The target is a WXG100 family type VII secretion target from Bacillaceae, and the sequence used here may be one domain of the protein.

Target sequence: MGINVHAAHSQANKISHYASTLRDVQQHLVRARGNLNNGWQAEEMLYVNQAIEQMSRDMAALASKLEGISSDVRSAANDINREEEAKAEREAKAKAEAEAKAKKAHDKK

The starting design is a helical minibinder of 69 residues: NDEDSEVEAEIKEVLKPIAKELMKFYKFKLKKTKSPKTRKRLKKKIKMLKDALEGGNYFEVLKVLLKVL

Structure prediction before any mutation:
Amino acid sequence: MGINVHAAHSQANKISHYASTLRDVQQHLVRARGNLNNGWQAEEMLYVNQAIEQMSRDMAALASKLEGISSDVRSAANDINREEEAKAEREAKAKAEAEAKAKKAHDKK
Amino acid sequence: NDEDSEVEAEIKEVLKPIAKELMKFYKFKLKKTKSPKTRKRLKKKIKMLKDALEGGNYFEVLKVLLKVL
Repeated sequence: MGINVHAAHSQANKISHYASTLRDVQQHLVRARGNLNNGWQAEEMLYVNQAIEQMSRDMAALASKLEGISSDVRSAANDINREEEAKAEREAKAKAEAEAKAKKAHDKK
Repeated sequence: NDEDSEVEAEIKEVLKPIAKELMKFYKFKLKKTKSPKTRKRLKKKIKMLKDALEGGNYFEVLKVLLKVL
């Protein structure tokens, strides 16, 4: 946290993209398993299927954890951005009021 | 067989950039954290990720990613 808001958003987007890519690879793995099963009848195929299913579950768990990290980074960046916007609004309002007072004083002369 | 090697390569190619990005994330947190206990944990996570990437085994990379997260 704390590089800057733009870098945090970029990192969150990158992590979310990797989570999405990981889910795509998970789907490819499941399809590849289906293709293997169509051609093969050996007892060893049961063991291979179990290993693939565990890997698929692990990949899904990782994708979910990555989305959580991405969401947390985004939320922190959004909070910082809102604080910066609120500060800028207060400063702009104070400046506008100061300018209005200065102009009013000048115009009375 | 060759199909298993192709799927293994695809998995490795998605897991490598994930591990590298998390290393960058943890290195950044390490720069901002002064707590000795938290710093020790972050250094351990970074080392685990680095060692897994150097080993080249996608299964180990996946297990390490699940463990550090």

The site runs along the target's helices. One stretch offers Tyr18, Leu22, Val25 and Leu29, with the polar Gln11, Lys14 and His28 nearby, and another offers Met55, Met59, Leu62, Leu66 and Ile69. The binder lays its first and third helices against this largely hydrophobic surface. All structures and binding outcomes described here come from a model that predicts structure, and none was measured. Each candidate is made from the current lead, the best design so far, and is compared with it.

Q: What happens when the starting design takes two tryptophans in its first helix, L15W and F28W?

A: Predicted affinity falls steeply, and both changes are dropped. Binder Leu15 only grazes target Leu22 and Leu62, while binder Phe28 rests against target Gly2 and Ile3. With the tryptophans, the model cannot place the binder reliably, so there are no new contacts to read. The large rings may be hard to accommodate, but neither can be singled out.

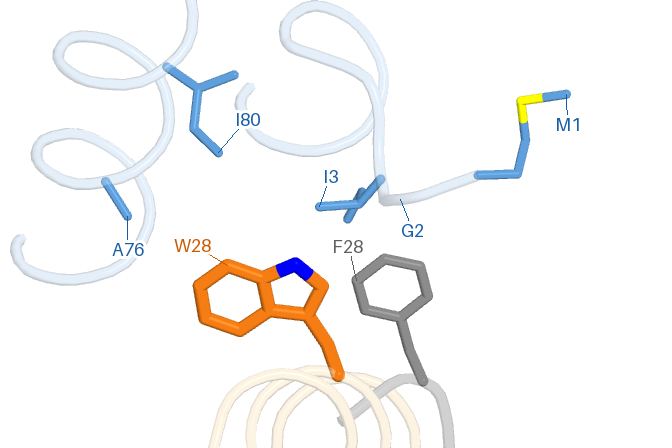
The F28W change near target Gly2, Ile3, Ala76 and Ile80, with the old side chain in gray, the new one in orange and target residues in blue. Here and below, any dashes link polar atoms that lie close in one sampled model; the text goes by what most predictions agree on, which may be fewer bonds.

Q: How does the binder fare with L65A, in its third helix?

A: It is predicted to bind better, and this candidate becomes the current lead. The alanine still touches target Leu62, as the leucine did. Elsewhere, binder Ile18 gains contact with target Leu22 and binder Leu62 with target Met59, although binder Glu21 loses its packing and salt bridge with target Lys14. One inference is that, in this setting, the smaller side chain lets nearby hydrophobic residues settle more closely onto the target.

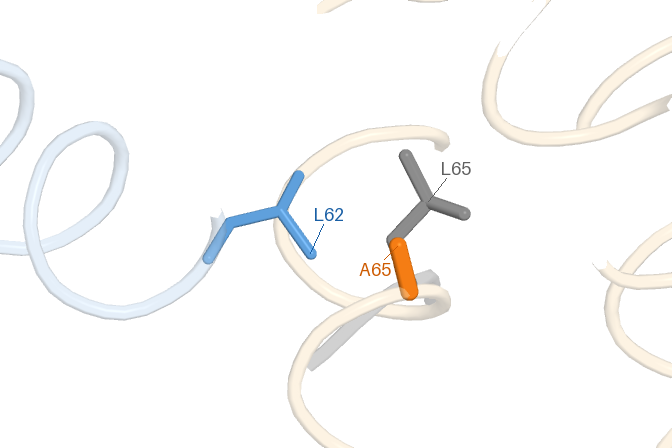
The L65A change beside target Leu62.

Q: What comes of shortening two glutamates in the first helix with E3D and E10T?

A: The pair is strongly disfavored by the calculation and is set aside. Binder Glu3 lies against target His28 and Ala32 and hydrogen bonds to His28 and Asn35, whereas aspartate merely brushes target Leu36. At binder position 10, threonine keeps the contact with target Val25 but loses the hydrogen bond to His28. Shorter side chains probably cannot reach these polar partners, though each change's share of the loss is unknown.

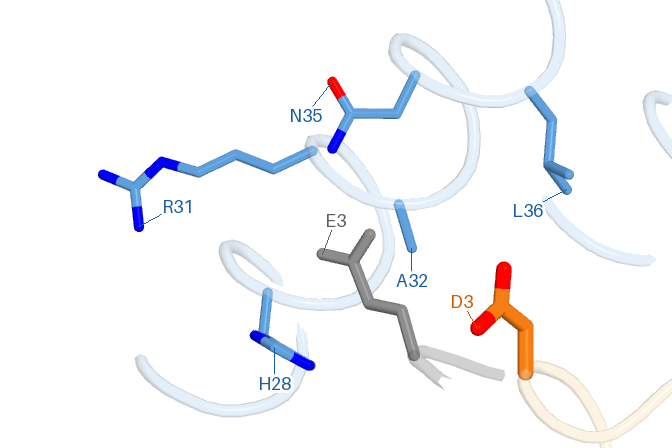
The E3D change with target His28, Arg31, Ala32, Asn35 and Leu36.

Q: Suppose the first helix takes D4V and P17L. Which way does the prediction move?

A: Predicted affinity rises, and both changes join L65A in the current lead. Binder Asp4 hardly reaches target Ala32 and Leu36, but valine sits against Leu36, a suitable nonpolar partner. Binder Leu17 meets target Tyr18 as the proline did, and leucine generally suits the middle of a helix better because it keeps the backbone hydrogen bond that proline cannot donate. Binder Ile18 also gains contact with target Leu62, and binder Glu21 again lies against target Lys14. Either change, or both, could supply the gain.

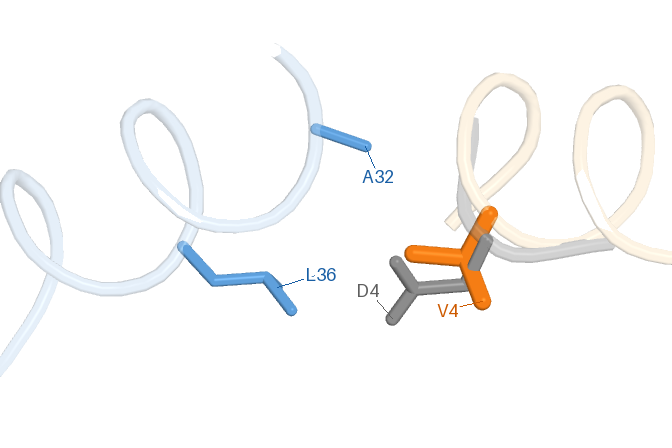
The D4V change next to target Ala32 and Leu36.

Q: What is the effect of two tyrosines in the first helix, L15Y and E21Y?

A: They are predicted to weaken binding greatly, so the current lead stands. Binder Glu21 hydrogen bonds to target Gln11, forms a salt bridge with Lys14 and lies along Ile15 and Tyr18, while binder Leu15 only skims the target. The candidate has no dependable bound arrangement. Tyrosine removes the charge that complements target Lys14, but crowding at binder position 15 is also plausible, given the earlier tryptophan candidate.

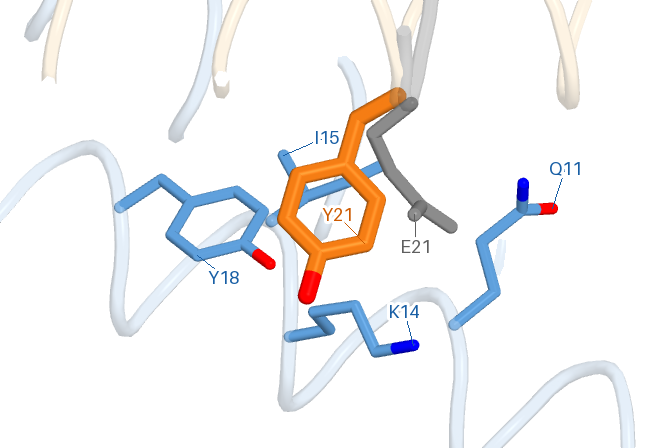
The E21Y change, laid onto the earlier design's pose, with target Gln11, Lys14, Ile15 and Tyr18.

Q: How do G55S in the second helix and F59V in the third compare with the current lead?

A: They are about level with it by the score and are not kept. Binder position 55 has no persistent target contact as glycine or serine. Binder Phe59 leans on target Met55, which valine scarcely reaches, suggesting that this ring contributes little that is essential.

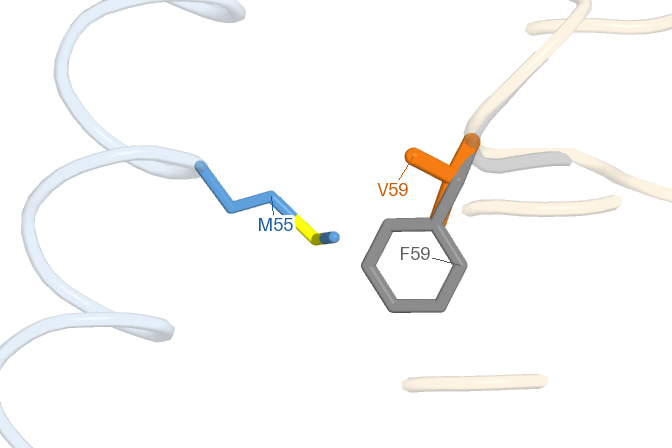
The F59V change beside target Met55.

Q: What follows from trimming two side chains of the first helix with E3S and I11A?

A: Predicted affinity hardly moves, and the current lead is retained. Serine gives up the hydrogen bond from binder Glu3 to target Asn35 and only grazes Ala32. Binder Ile11 sits against target Val25 and Met55, whereas alanine makes faint contact with Val25 and Met59. Binder Val14 meanwhile trades target Leu22 for Tyr18. Since Glu3 is dispensable here, the earlier loss with E3D and E10T may owe more to position 10, or to aspartate in particular.

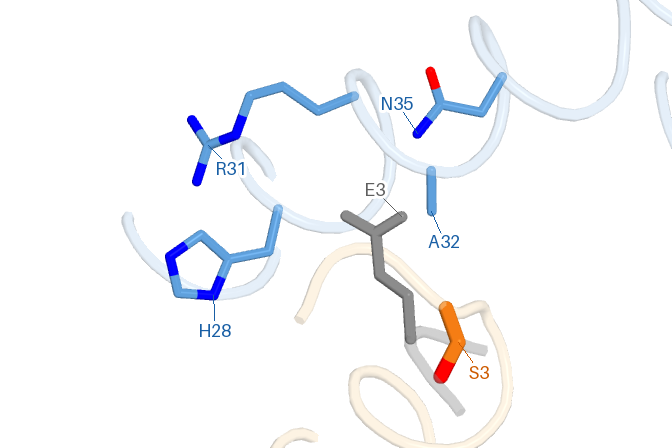
The E3S change with target His28, Arg31, Ala32 and Asn35.

Q: What does the calculation make of A9K and F25L, both in the first helix?

A: It shows no real preference, and neither change is adopted. Binder position 9 makes no lasting contact with either side chain. Binder Phe25 covers target Ile69 and Val73, while leucine meets Gln11 instead, and binder Leu22 loses contact with target Leu66. This end of the interface appears to tolerate some repacking.

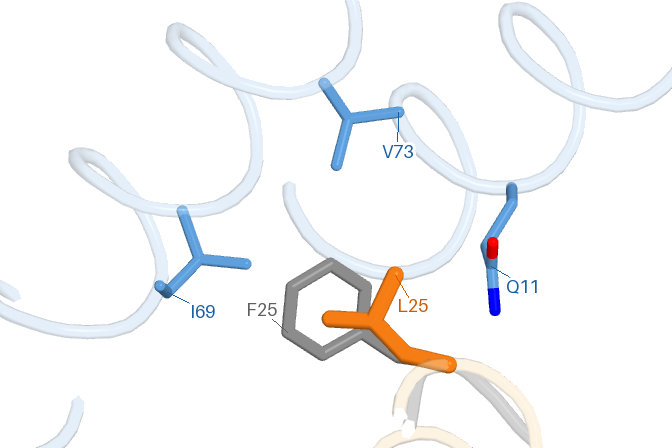
The F25L change among target Gln11, Ile69 and Val73.

Q: Where do Y26F in the first helix and T38K in the second leave the design?

A: It is predicted to bind about as well as before, so the current lead stays. Neither position engages the target steadily, before or after, which may be why removing a hydroxyl and adding a charge matter so little. Binder Lys32 loses its contact with target Ile3 at no evident cost.

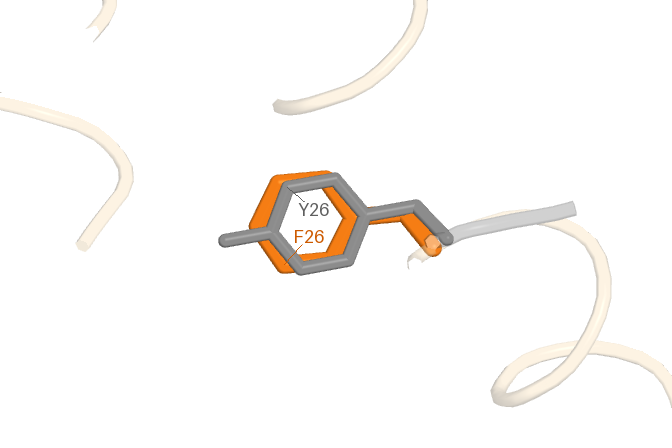
The Y26F change, with no target residue close enough to be drawn.

Q: What if I11L is combined with A65L, which restores the original leucine in the third helix?

A: Predicted binding is essentially unchanged, and the current lead keeps Ile11 and Ala65. Binder Leu11 meets target Met59 in place of Val25 and Met55, and binder Leu65 still touches target Leu62. Binder Val14 and Ile18 lose target Leu22, and Ile18 also loses target Leu62, while a backbone hydrogen bond appears between binder Glu21 and target Gln11. The new contacts may offset the lost ones, so the advantage of alanine at position 65 could depend on its surroundings.

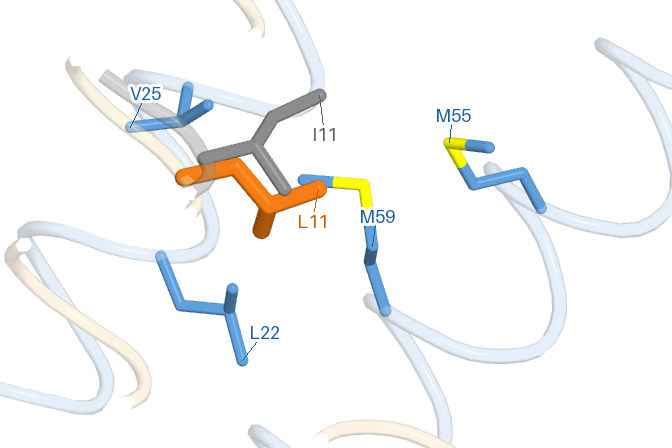
The I11L change with target Leu22, Val25, Met55 and Met59.

Q: How does F25L behave when paired with T38K?

A: The candidate is neither superior nor inferior by the score, and it is not carried forward. Binder Leu25 again contacts target Gln11 in place of Ile69 and Val73, and binder Leu22 again parts from target Leu66. Binder Lys38, like the threonine it replaces, finds no steady partner on the target.

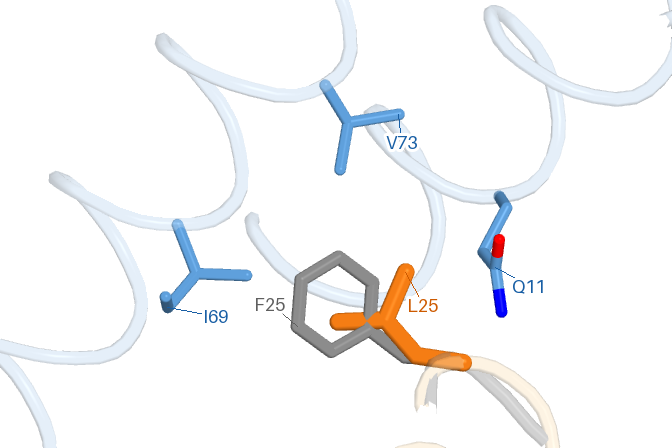
The F25L change near target Gln11, Ile69 and Val73.

Q: What does V64A, in the third helix, do on its own?

A: It leaves predicted affinity about where it was, and the valine stays. Neither side chain holds a contact with the target. The comparison with L65A is useful: successive helix residues point about a hundred degrees apart, so one can face the interface while its neighbor misses it.

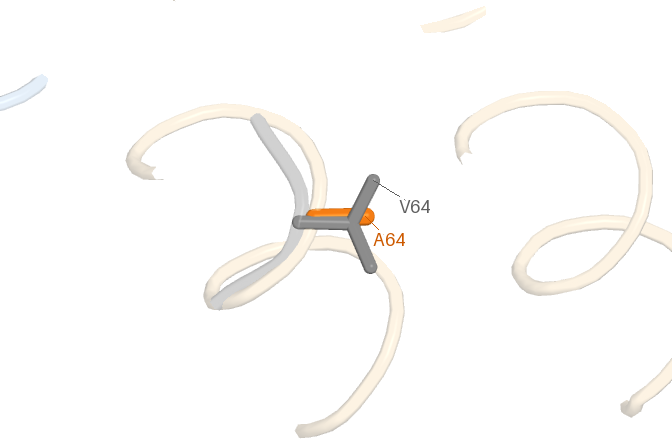
The V64A change, with no target residue near enough to show.

Q: What results from E21Y in the first helix together with L62W in the third?

A: This candidate is predicted to bind far worse and is discarded. In the current lead, binder Leu62 nestles among target Asp58, Met59 and Leu62, and binder Glu21 makes its polar links to target Gln11 and Lys14. With both aromatics, the model finds no trustworthy placement. E21Y now appears in two heavily disfavored candidates, which casts suspicion on it, but tryptophan could also be too large for position 62.

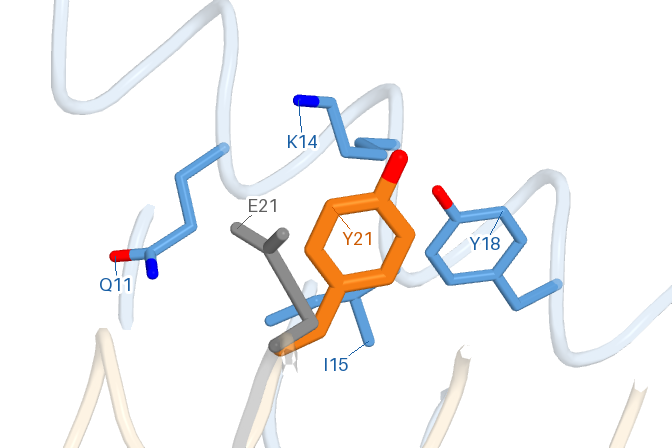
The E21Y change superimposed on the earlier design's pose, beside target Gln11, Lys14, Ile15 and Tyr18.

Q: And F25L with no accompanying change?

A: The calculation rates it about equal to the current lead, which keeps Phe25. Leucine once more exchanges target Ile69 and Val73 for Gln11. The contacts of binder Leu22 with target Leu66 and binder Lys32 with target Ile3 also lapse. With the change isolated, the prediction evidently does not require an aromatic ring here.

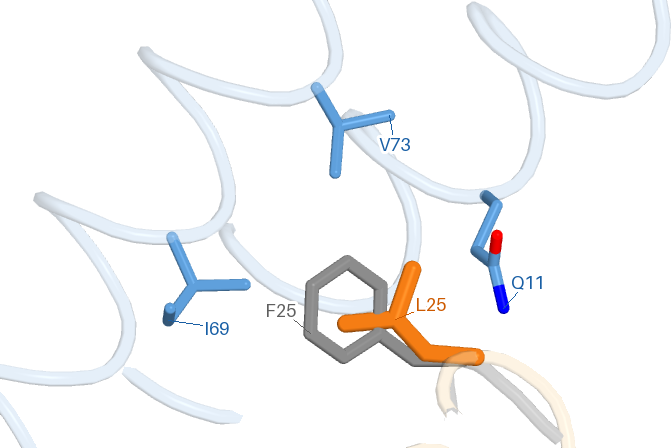
The F25L change, shown with target Gln11, Ile69 and Val73.

Q: How is the design affected by L17I in the first helix and Y58F in the third?

A: Predicted affinity falls sharply, and neither change is kept. Binder Ile17 still touches target Tyr18, but binder Phe58 only brushes target Met55, against which the tyrosine was seated. Binder Ile18 loses target Tyr18, and binder Glu21 loses its hydrogen bond to target Gln11 and its contact with Ile15. Isoleucine branches close to the backbone and may disturb the fit around target Tyr18, or the missing hydroxyl may matter. Even chemically similar residues need not be interchangeable.

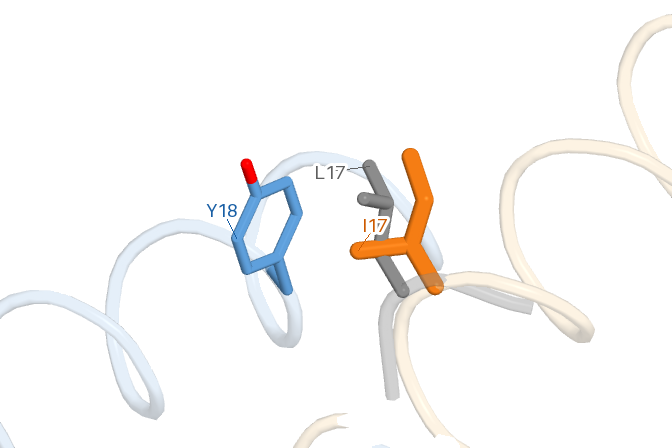
The L17I change beside target Tyr18.

Q: What happens when K32E reverses a charge in the first helix?

A: Predicted binding holds roughly steady, and the current lead is unchanged. Binder Lys32 rests against target Ile3, while glutamate makes no stable contact. Other candidates also lose this contact without penalty, so it is probably peripheral.

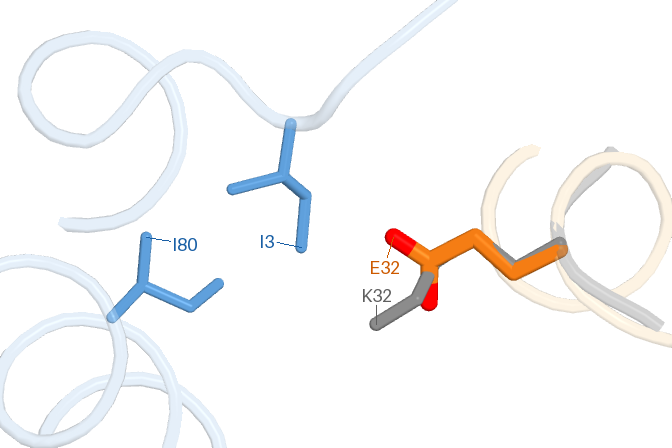
The K32E change with target Ile3 and Ile80.

Q: How does E3Y fare in combination with A65L?

A: The candidate is markedly inferior by the score and is dropped. Binder Tyr3 keeps contact with target Ala32 but loses His28 and the hydrogen bond to Asn35, while binder Leu65 still meets target Leu62. Binder Ile18, Lys32 and Leu66 part from target Leu62, Ile3 and Lys65, respectively, although binder Phe25 gains target Gln11 and binder Leu69 gains target Leu66. Serine at position 3 and leucine at 65 are each tolerated in other pairings, so the cause may be tyrosine's bulk, an uncompensated Leu65, or both.

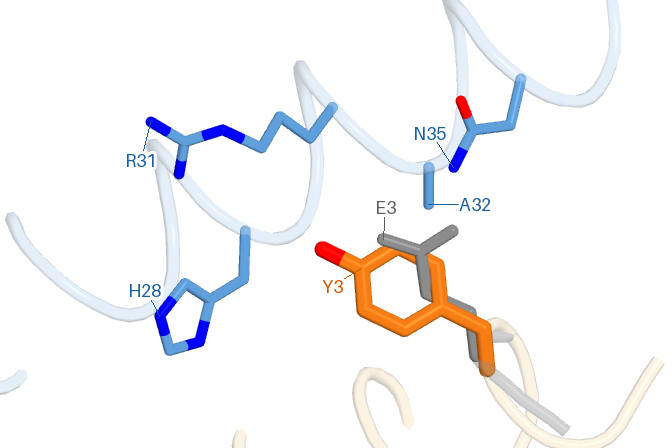
The E3Y change with target His28, Arg31, Ala32 and Asn35.

Q: What is the effect of D2E, at the start of the first helix?

A: There is no appreciable shift in predicted affinity, and the aspartate is retained. The change lengthens the side chain and preserves its charge, but neither version engages the target consistently. Only the contact between binder Lys32 and target Ile3 disappears.

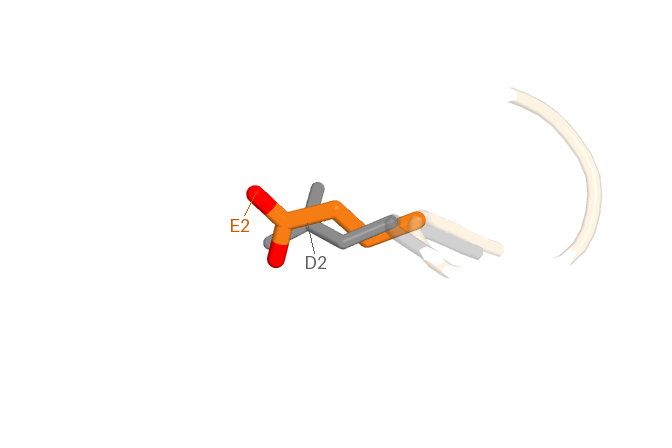
The D2E change, with no target residue close enough to appear.

The best design overall carries D4V, P17L and L65A. It is predicted to bind far better than the starting design, and its interface is modelled with confidence.

Final sequence: NDEVSEVEAEIKEVLKLIAKELMKFYKFKLKKTKSPKTRKRLKKKIKMLKDALEGGNYFEVLKVALKVL

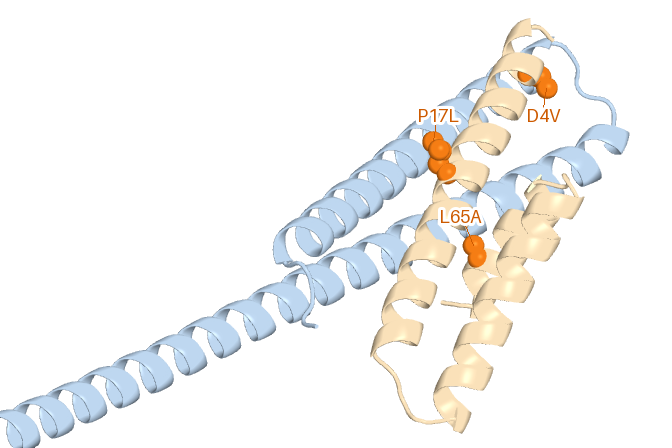
The whole final complex, with the target in pale blue, the binder in pale orange and the side chains that differ from the start as orange spheres.

Against this target, the predictions favor a continuous hydrophobic face of moderately sized side chains. On the binder's first helix, Val7, Val14 and Ile18 follow the target from Leu29 to Tyr18. Valine at binder position 4 and leucine at 17, favored as a pair, meet target Leu36 and Tyr18. On the third helix, binder Tyr58, Leu62 and Leu66 cover the target from Met55 to Lys65, and alanine is preferred to leucine at binder position 65 when that is the only difference.

The favored designs also keep long polar side chains beside this face, with binder Glu10 reaching target His28 and binder Glu21 reaching target Gln11 and Lys14, although neither is tested alone. Binder positions 2, 25, 32 and 64 tolerate the single changes tried, and positions 9, 11, 26, 38, 55 and 59 tolerate theirs in pairs.

The predictions argue against introducing large aromatics at binder positions 3, 15, 21, 28 and 62, against shortening Glu3 and Glu10 together, and against combining L17I with Y58F. Each of these warnings comes from paired changes, so it applies most firmly to the combinations tried.